Mutating a minibinder against a halobacterial UspA domain protein

The target is a UspA domain protein from Halobacteria.

Target sequence: MTDLLQRTLVPVKNSDDAIATCTALADYLDGDTKLVAILHVAEQTEGYMDHASPEALRERANELFALCGKQLDESLPVRTELRFGTDVVEEIAEAAVELDVDAIVFRPCSERRLTDLLSGDAERRLLRNAPCPVVTLSDDGGVSEVSA

Starting minibinder: QRRRRRRRRRLFRRALKELAEALEAKGIKNPLIIISPREPPRVEELDGIPVIYIKNYEDLREIIELLRQ

In silico complex, binder last:
């Protein structure tokens, strides 16, 4: 592994997350990209499976995947993954191993989000247990602007 | 404009390859890499997790040089 963005896992929870993360990631991807795995975990709680059909969950996931696809060049090697589980962190870590990704990519970070990222139990668990680097990417002009 | 973004992207991806090599050589595994316009470039450890802050290509080069010392 020599490039952190050759094979990426992109967990998406909701529409805002899907748009923000994929928009930022699109600015960094090129012909050297070998995989963009977009993952949605349909979180299940004990005894809750009867309230949402598998068909409804898949339709919701497909809407999120379509939003991600709109931000990414059609030539990119995008793969979509819907997983069901009670532990989102475990599902993300397992997918990262199974797909042999170089990095897990989260939505763009601000100083407030850094504080929230490290203060949340799930986020902390992911960072402790991730089998690869975790990257947050900004989609603002700051990365391309130096003159400031 | 498009040509300038493509060049910056290529330089950034090349620098990411160098960063990955430097991290491996230092034995730094599975860091959190934060690309944020509002943070000064630095390396720190938060709750046992290596955290690397960068804004742009120049910051990435600076961090790589620090790691290679």
């Amino acid at each position: 592994m020599t490039d952190l963005l050759q094979r990426t896992l992109v967990p998406v929870k909701n529409s805002d997350d899907a748009i923000a993360t994929c928009t930022a990631l699109a600015d960094y991807l090129d012909g050297d990209t070998k995989l963009v795995a977009i993952l949605h975990v349909a979180e299940q709680t004990e005894g809750y499976m009867d309230h949402a059909s598998p068909e409804a969950l898949r339709e919701r996931a497909n809407e999120l995947f379509a939003l991600c696809g709109k931000q990414l060049d059609e030539s990119l090697p995008v793969r979509t993954e819907l997983r069901f589980g009670t532990d989102v962190v475990e599902e993300i870590a397992e997918a990262a191993v199974e797909l042999d990704v170089d990095a897990i990519v989260f939505r763009p970070c601000s100083e407030r989000r850094l504080t929230d990222l490290l203060s949340g139990d799930a986020e902390r668990r992911l960072l402790r247990n991730a089998p690869c680097p975790v990257v947050t990417l900004s989609d603002d002009g700051g990365v391309s602007e130096v003159s400031a | 404009q498009r040509r300038r973004r493509r060049r910056r992207r290529r330089l950034f991806r090349r620098a990411l390859k160098e960063l990955a090599e430097a991290l491996e050589a230092k034995g730094i595994k599975n860091p959190l890499i934060i690309i944020s316009p509002r943070e000064p470039p630095r390396v720190e450890e938060l709750d046992g997790i290596p955290v690397i802050y960068i804004k742009n290509y120049e910051d990435l080069r600076e961090i790589i040089e620090l790691l290679r010392q």

All structures and outcomes here come from computer prediction, not from experiment.

The first candidate carries Leu32Ile, Ile35Gln and Ile49Tyr, all in the binder's strands. Leu32 packs against target Leu117, Leu127 and Val134, Ile35 against target Val135 and Leu137, and Ile49 against target Leu127 and Arg128. Predicted binding is improved, and this becomes the current lead. Gln35 keeps the backbone pairing with target Thr136 and adds hydrogen bonds to the target's Tyr28 and its Ser138 and Gly141 backbone. Tyr49 bonds to the target's Arg128 backbone, while Ile32 retains only Leu127. The new polar contacts plausibly explain the gain.

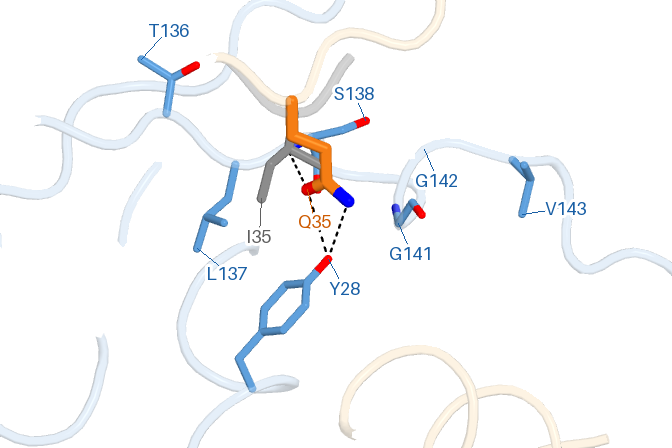
Ile35Gln near target Tyr28 and Ser138, with the old side chain gray, the new one orange and target residues blue. Dashes in these pictures mark polar contacts in a single prediction; the text counts only contacts that most of the models share.

The next candidate combines Ile32Leu and Gln35Ile, both reversions, with Ser36Asp at a loop position lacking steady contact. It underperforms badly in silico. Leu32 regains target Val134 and Asp36 touches target Ser138, but Ile35 cannot make glutamine's side-chain hydrogen bonds, a likely cost.

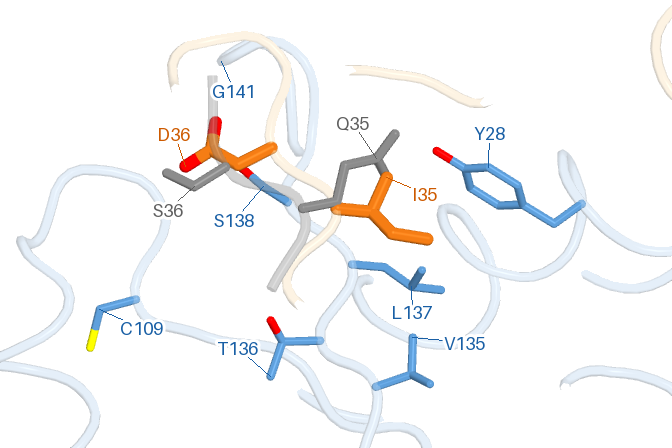
Gln35Ile and Ser36Asp near target Tyr28, Leu137 and Ser138.

Lys17Arg, Ile32Leu and Tyr49Val follow. Helical Lys17 rests against target Met1 and Asp3, Ile32 against target Leu127, and Tyr49 against target Arg128. The set is computed to be favorable, and all three mutations join Gln35 in the current lead. Arg17 forms a salt bridge with target Asp3, Leu32 recovers target Val134, and Val49 reaches target Leu127 as well as Arg128. Charge pairing and hydrophobic fit may both contribute.

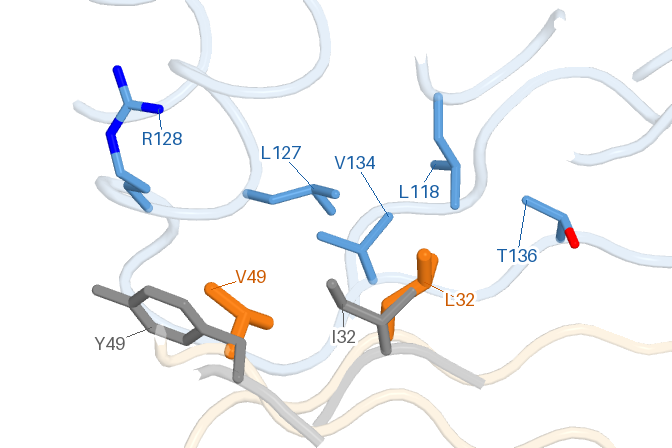
Ile32Leu and Tyr49Val beside target Leu127, Arg128 and Val134.

Arg8Met, Pro31Ile and Ile34Lys alter the helix, a loop and the first strand, where the old residues touch target Val143, Pro133 and Leu114, respectively. Predicted binding is sharply reduced. Ile31 preserves proline's contacts, but Met8 loses its partner and Lys34 only grazes the target. A charge probably suits the greasy Leu114 site poorly.

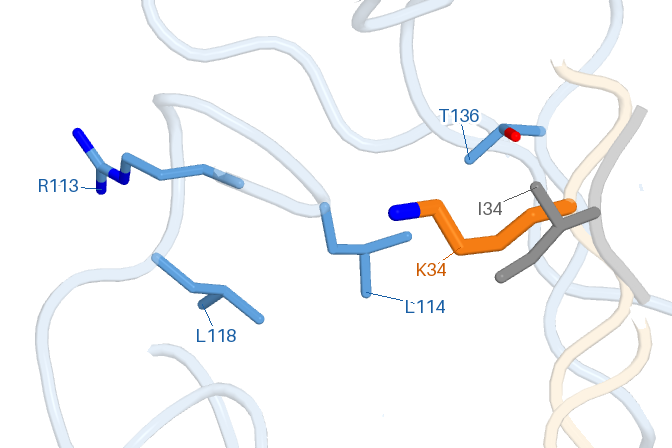
Ile34Lys near target Arg113, Leu114 and Thr136.

Another candidate joins Arg9Gly to Pro31Ile and Gln35Ile. Helical Arg9 forms a salt bridge with target Asp27, Pro31 meets target Pro133, and Gln35 bonds to target Tyr28. The combination is computed to be highly unfavorable. Both the bridge and the Tyr28 bond vanish, and glycine may also destabilize the helix.

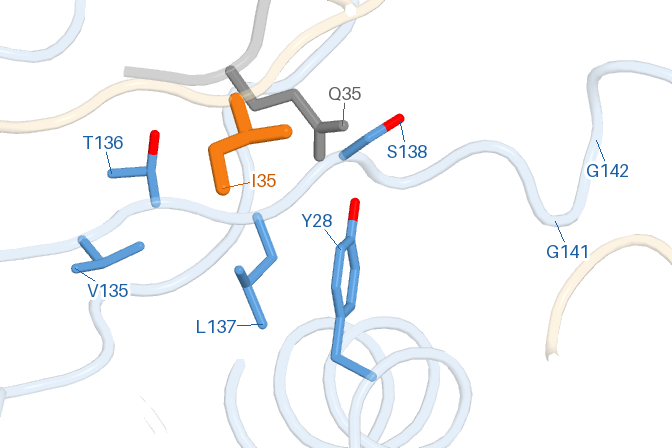
Gln35Ile beside target Tyr28, Thr136 and Leu137.

Pro31Ile and Gln35Ile are then tried with Ile34Val, at the strand position covering target Leu114. This candidate falls far below the current lead in silico. The shorter Val34 hardly reaches Leu114, and Ile35 merely packs on target Tyr28, suggesting losses in both packing and hydrogen bonding.

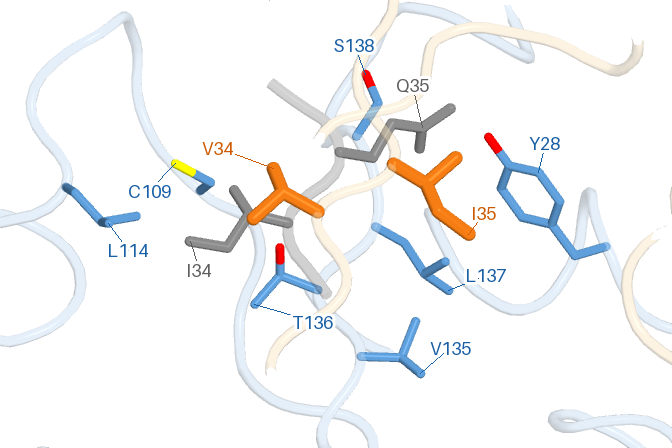
Gln35Ile and Ile34Val near target Tyr28, Leu114 and Thr136.

Glu21Asp, Asn30Leu and Leu46Lys come next. Helical Glu21 touches target Met1, loop residue Asn30 bonds to the target backbone at Ala130 and Cys132, and Leu46, on the second strand, packs against target Leu118 and Arg124. Predicted binding is greatly reduced, with no reliable binding arrangement. Contacts cannot be read, but leucine lacks asparagine's amide, and Lys46 might be repelled by Arg124.

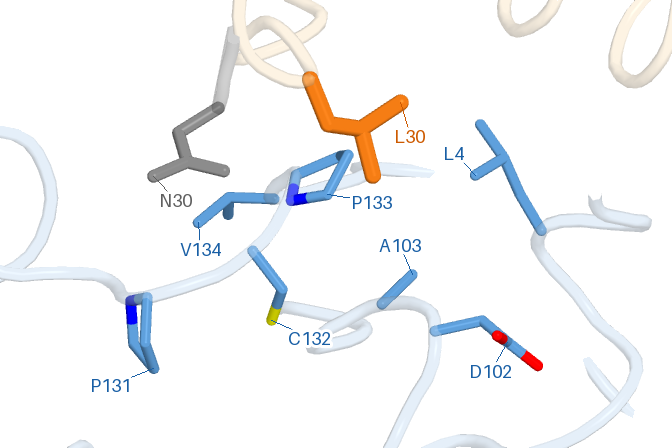
Asn30Leu overlaid on the current lead's pose, near target Pro131 and Cys132.

Leu16Ile, Pro37Leu and Leu46Phe are all hydrophobic swaps. Helical Leu16 contacts target Leu5, loop residue Pro37 meets target Asp140, and Leu46 covers target Leu118 and Arg124. The candidate underperforms by a wide margin in silico. Ile16 switches to target Leu4, Leu37 moves to target Ser138 and Gly141, and Phe46 keeps its partners. These changes offer no clear explanation.

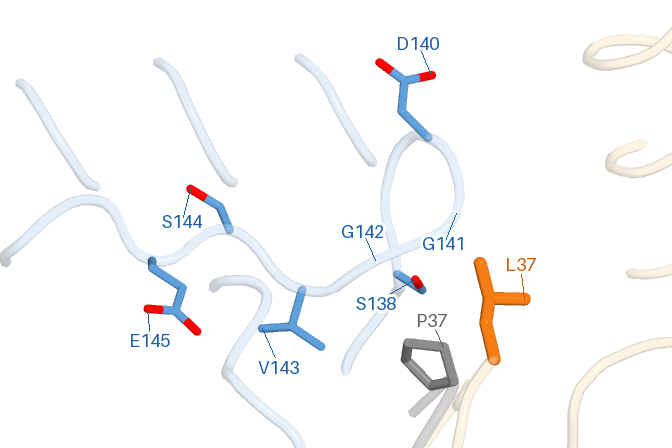
Pro37Leu near target Ser138, Asp140 and Gly141.

Arg9Tyr, Phe12Trp and Pro31Val change the bridge to target Asp27, a helical ring lying on target Tyr28 and Leu137, and the contact with target Pro133. The result is computed to be strongly unfavorable. Tyr9 offers Asp27 only a neutral hydrogen bond, Trp12 loses Leu137, and binder Asn30, beside Val31, releases target Cys132. Larger rings apparently do not make up for these losses.

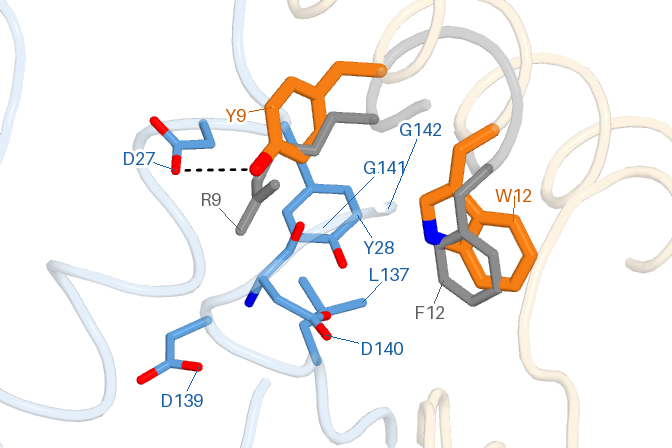
Arg9Tyr and Phe12Trp near target Asp27, Tyr28 and Leu137.

The following candidate has Arg13Ile, Leu32Glu and Asp47Lys. Helical Arg13 forms salt bridges with target Asp3 and Asp30, Leu32 covers target Leu127 and Val134, and loop residue Asp47 pairs with target Arg124 and Arg128. Predicted binding is severely reduced, and the binder cannot be placed with confidence. Removing one charge, reversing another and putting an acid on a hydrophobic patch could each be responsible.

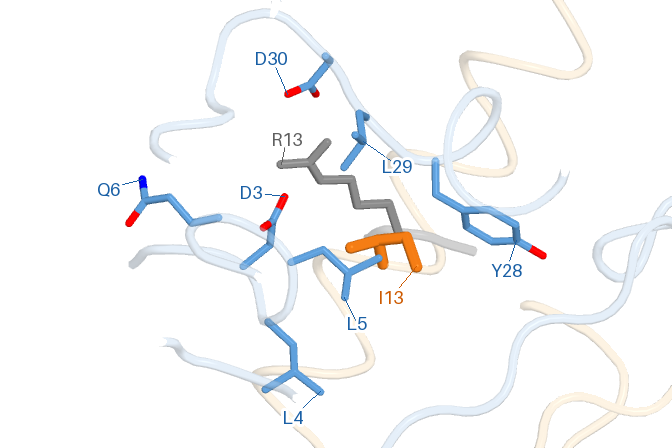
Arg13Ile near target Asp3, Leu5 and Asp30.

Leu16Val, Pro31Asp and Tyr53Phe replace residues that pack on target Leu5, Pro133 and Leu114, respectively, the last from the binder's third strand. In silico, the candidate greatly underperforms and finds no trustworthy pose. The cause is uncertain, though aspartate seems a poor neighbor for nonpolar Pro133.

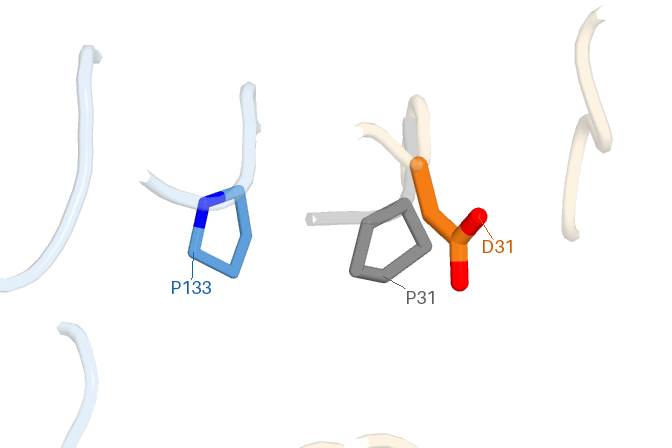
Pro31Asp beside target Pro133.

Glu21Gln, Gln35Ala and Leu46Ala act on the contacts with target Met1, Tyr28 and Leu118, respectively. The computed effect is very unfavorable. The binder shifts, and although Gln21 still meets Met1, Ala35 loses the Tyr28 bond and Ala46 scarcely reaches Leu118. Alanine is probably too small for either site.

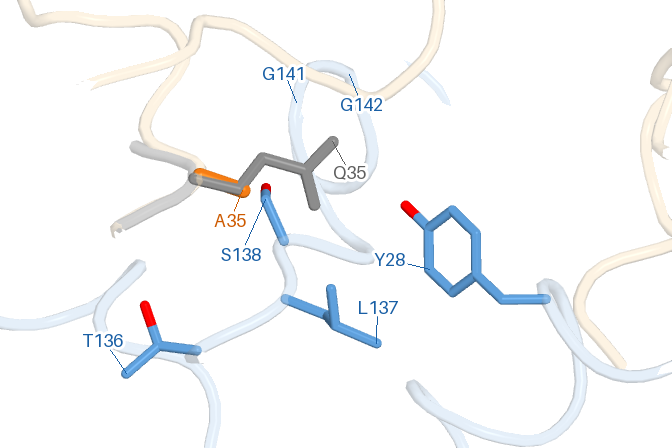
Gln35Ala near target Tyr28, Thr136 and Ser138.

Arg8Met, Gln35Ile and Leu46Glu revisit the residues facing target Val143, Tyr28, and the Leu118 and Arg124 pair. Predicted binding is much reduced. Met8 only brushes Val143, Ile35 loses the Tyr28 bond, and Glu46 keeps Leu118 without forming a bridge to Arg124. Position 46 seems to serve packing more than charge pairing.

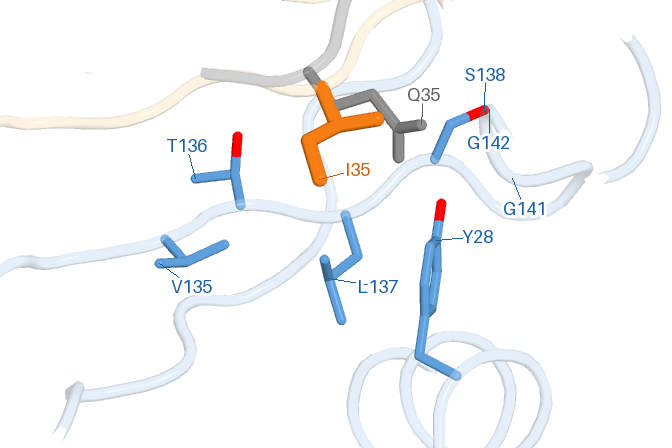
Gln35Ile near target Tyr28, Val135 and Leu137.

Those same three contact points next receive Arg8Met, Gln35Glu and Leu46Ile. This version also underperforms heavily in silico. Glu35 retains hydrogen bonds to target Tyr28 and Ser138 but no longer packs on target Leu137 or Gly142. Met8 loses target Val143, and Ile46 loses target Arg124. Keeping the hydrogen bonds appears insufficient when surrounding packing thins.

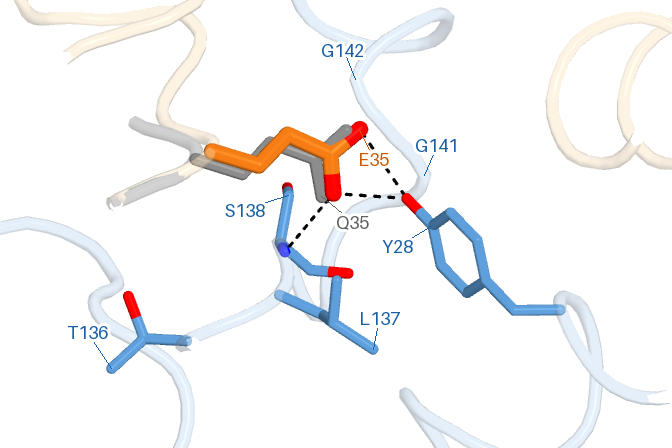
Gln35Glu near target Tyr28, Ser138 and Gly142.

Arg13His, Leu16Ala and Leu46Met alter the bridges to target Asp3 and Asp30, the packing on target Leu5, and the cover over target Leu118 and Arg124. The set is computed to be markedly unfavorable. In a shifted pose, His13 makes only hydrogen bonds to the aspartates, Ala16 leaves Leu5, and Met46 keeps only Leu118. The helix likely loses both electrostatic and hydrophobic anchoring.

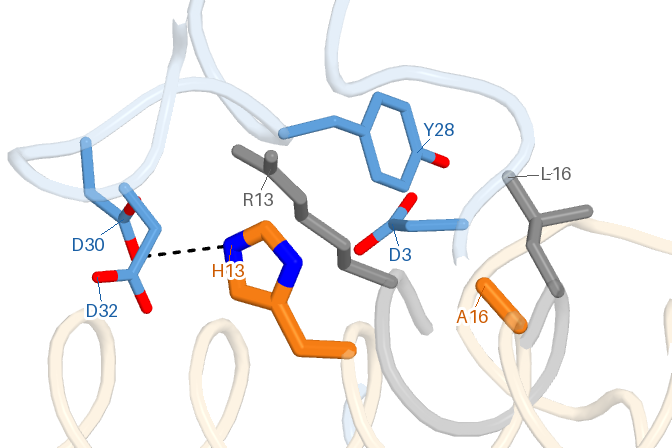
Arg13His and Leu16Ala near target Asp3 and Asp30, with the old binder overlaid on the new pose.

Arg13Ala, Asn30His and Leu32Gln change the same aspartate bridges, the bonds to target Ala130 and Cys132, and the packing on target Leu127 and Val134. Predicted binding is reduced substantially. The binder moves, with Ala13 forming no bridges and His30 bonding to the target's Ala130 and Pro131 backbone. Gln32 keeps its partners but is probably too polar for them, and a new bridge from binder Arg10 to target Asp30 does not compensate.

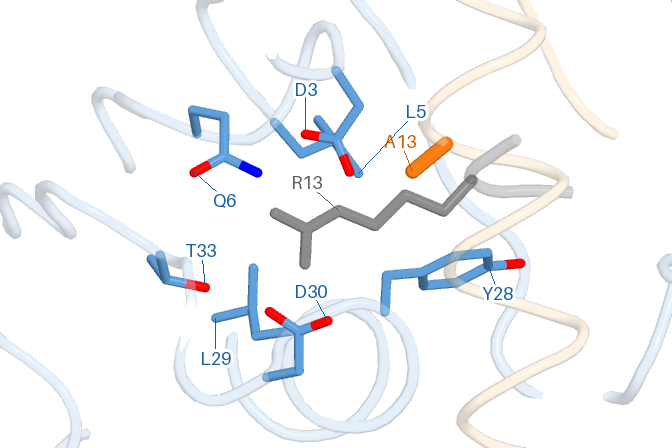
Arg13Ala near target Asp3, Leu5 and Asp30.

Arg8Met, Phe12Leu and Pro31Ile replace residues touching target Val143, the Tyr28 and Leu137 pair, and Pro133. The candidate underperforms greatly in silico. Met8 loses steady contact and Leu12 keeps only Tyr28. Ile31 holds its contacts, yet binder Asn30 loses its bond to target Cys132, as in every confidently placed candidate with position 31 changed. Proline may hold this loop in shape.

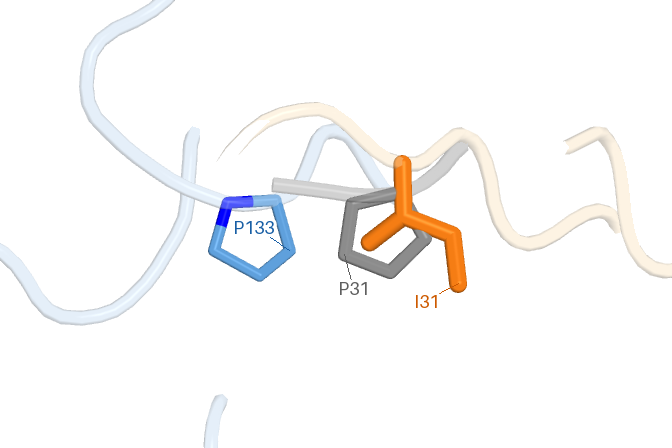
Pro31Ile beside target Pro133.

The best design overall is the third candidate, which differs from the start by Lys17Arg, Ile35Gln and Ile49Val. Its modelled interface is confident, and its predicted binding is far better than the starting design's.

Final sequence: QRRRRRRRRRLFRRALRELAEALEAKGIKNPLIIQSPREPPRVEELDGVPVIYIKNYEDLREIIELLRQ

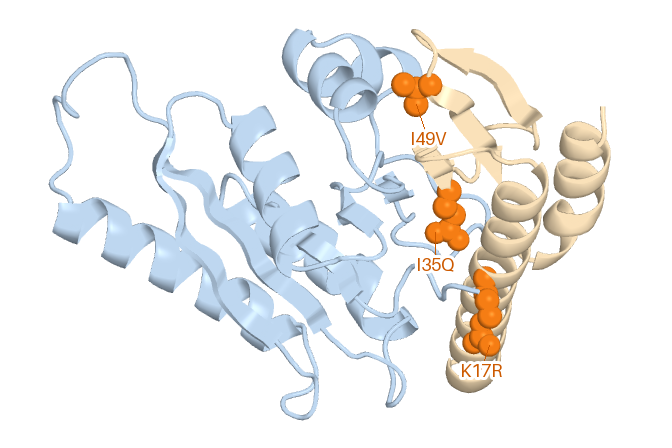
The whole final complex, with the target pale blue, the binder pale orange and side chains that differ from the start as orange spheres.

Because mutations always come in groups, the preferences at single positions are inferences. The predictions favor a binder strand that pairs with the target backbone at Val134 and Thr136, entered through binder Asn30 and Pro31. Along it they favor hydrophobic Leu32, Ile33 and Ile34, then a neutral, hydrogen-bonding Gln35 to reach target Tyr28 and Ser138.

On the binder's helix, the predictions favor arginines at 9, 13 and 17 facing target Asp27, Asp30 and Asp3, with Phe12 and Leu16 supplying packing and Arg8 retained. Across from target Leu118, Arg124, Leu127 and Arg128, they favor binder Leu46, an acidic Asp47 and a compact Val49. They disfavor removing or reversing the paired charges, placing charged or polar groups on the hydrophobic patches, shortening the packing side chains, and replacing the binder's Pro31 or Gln35.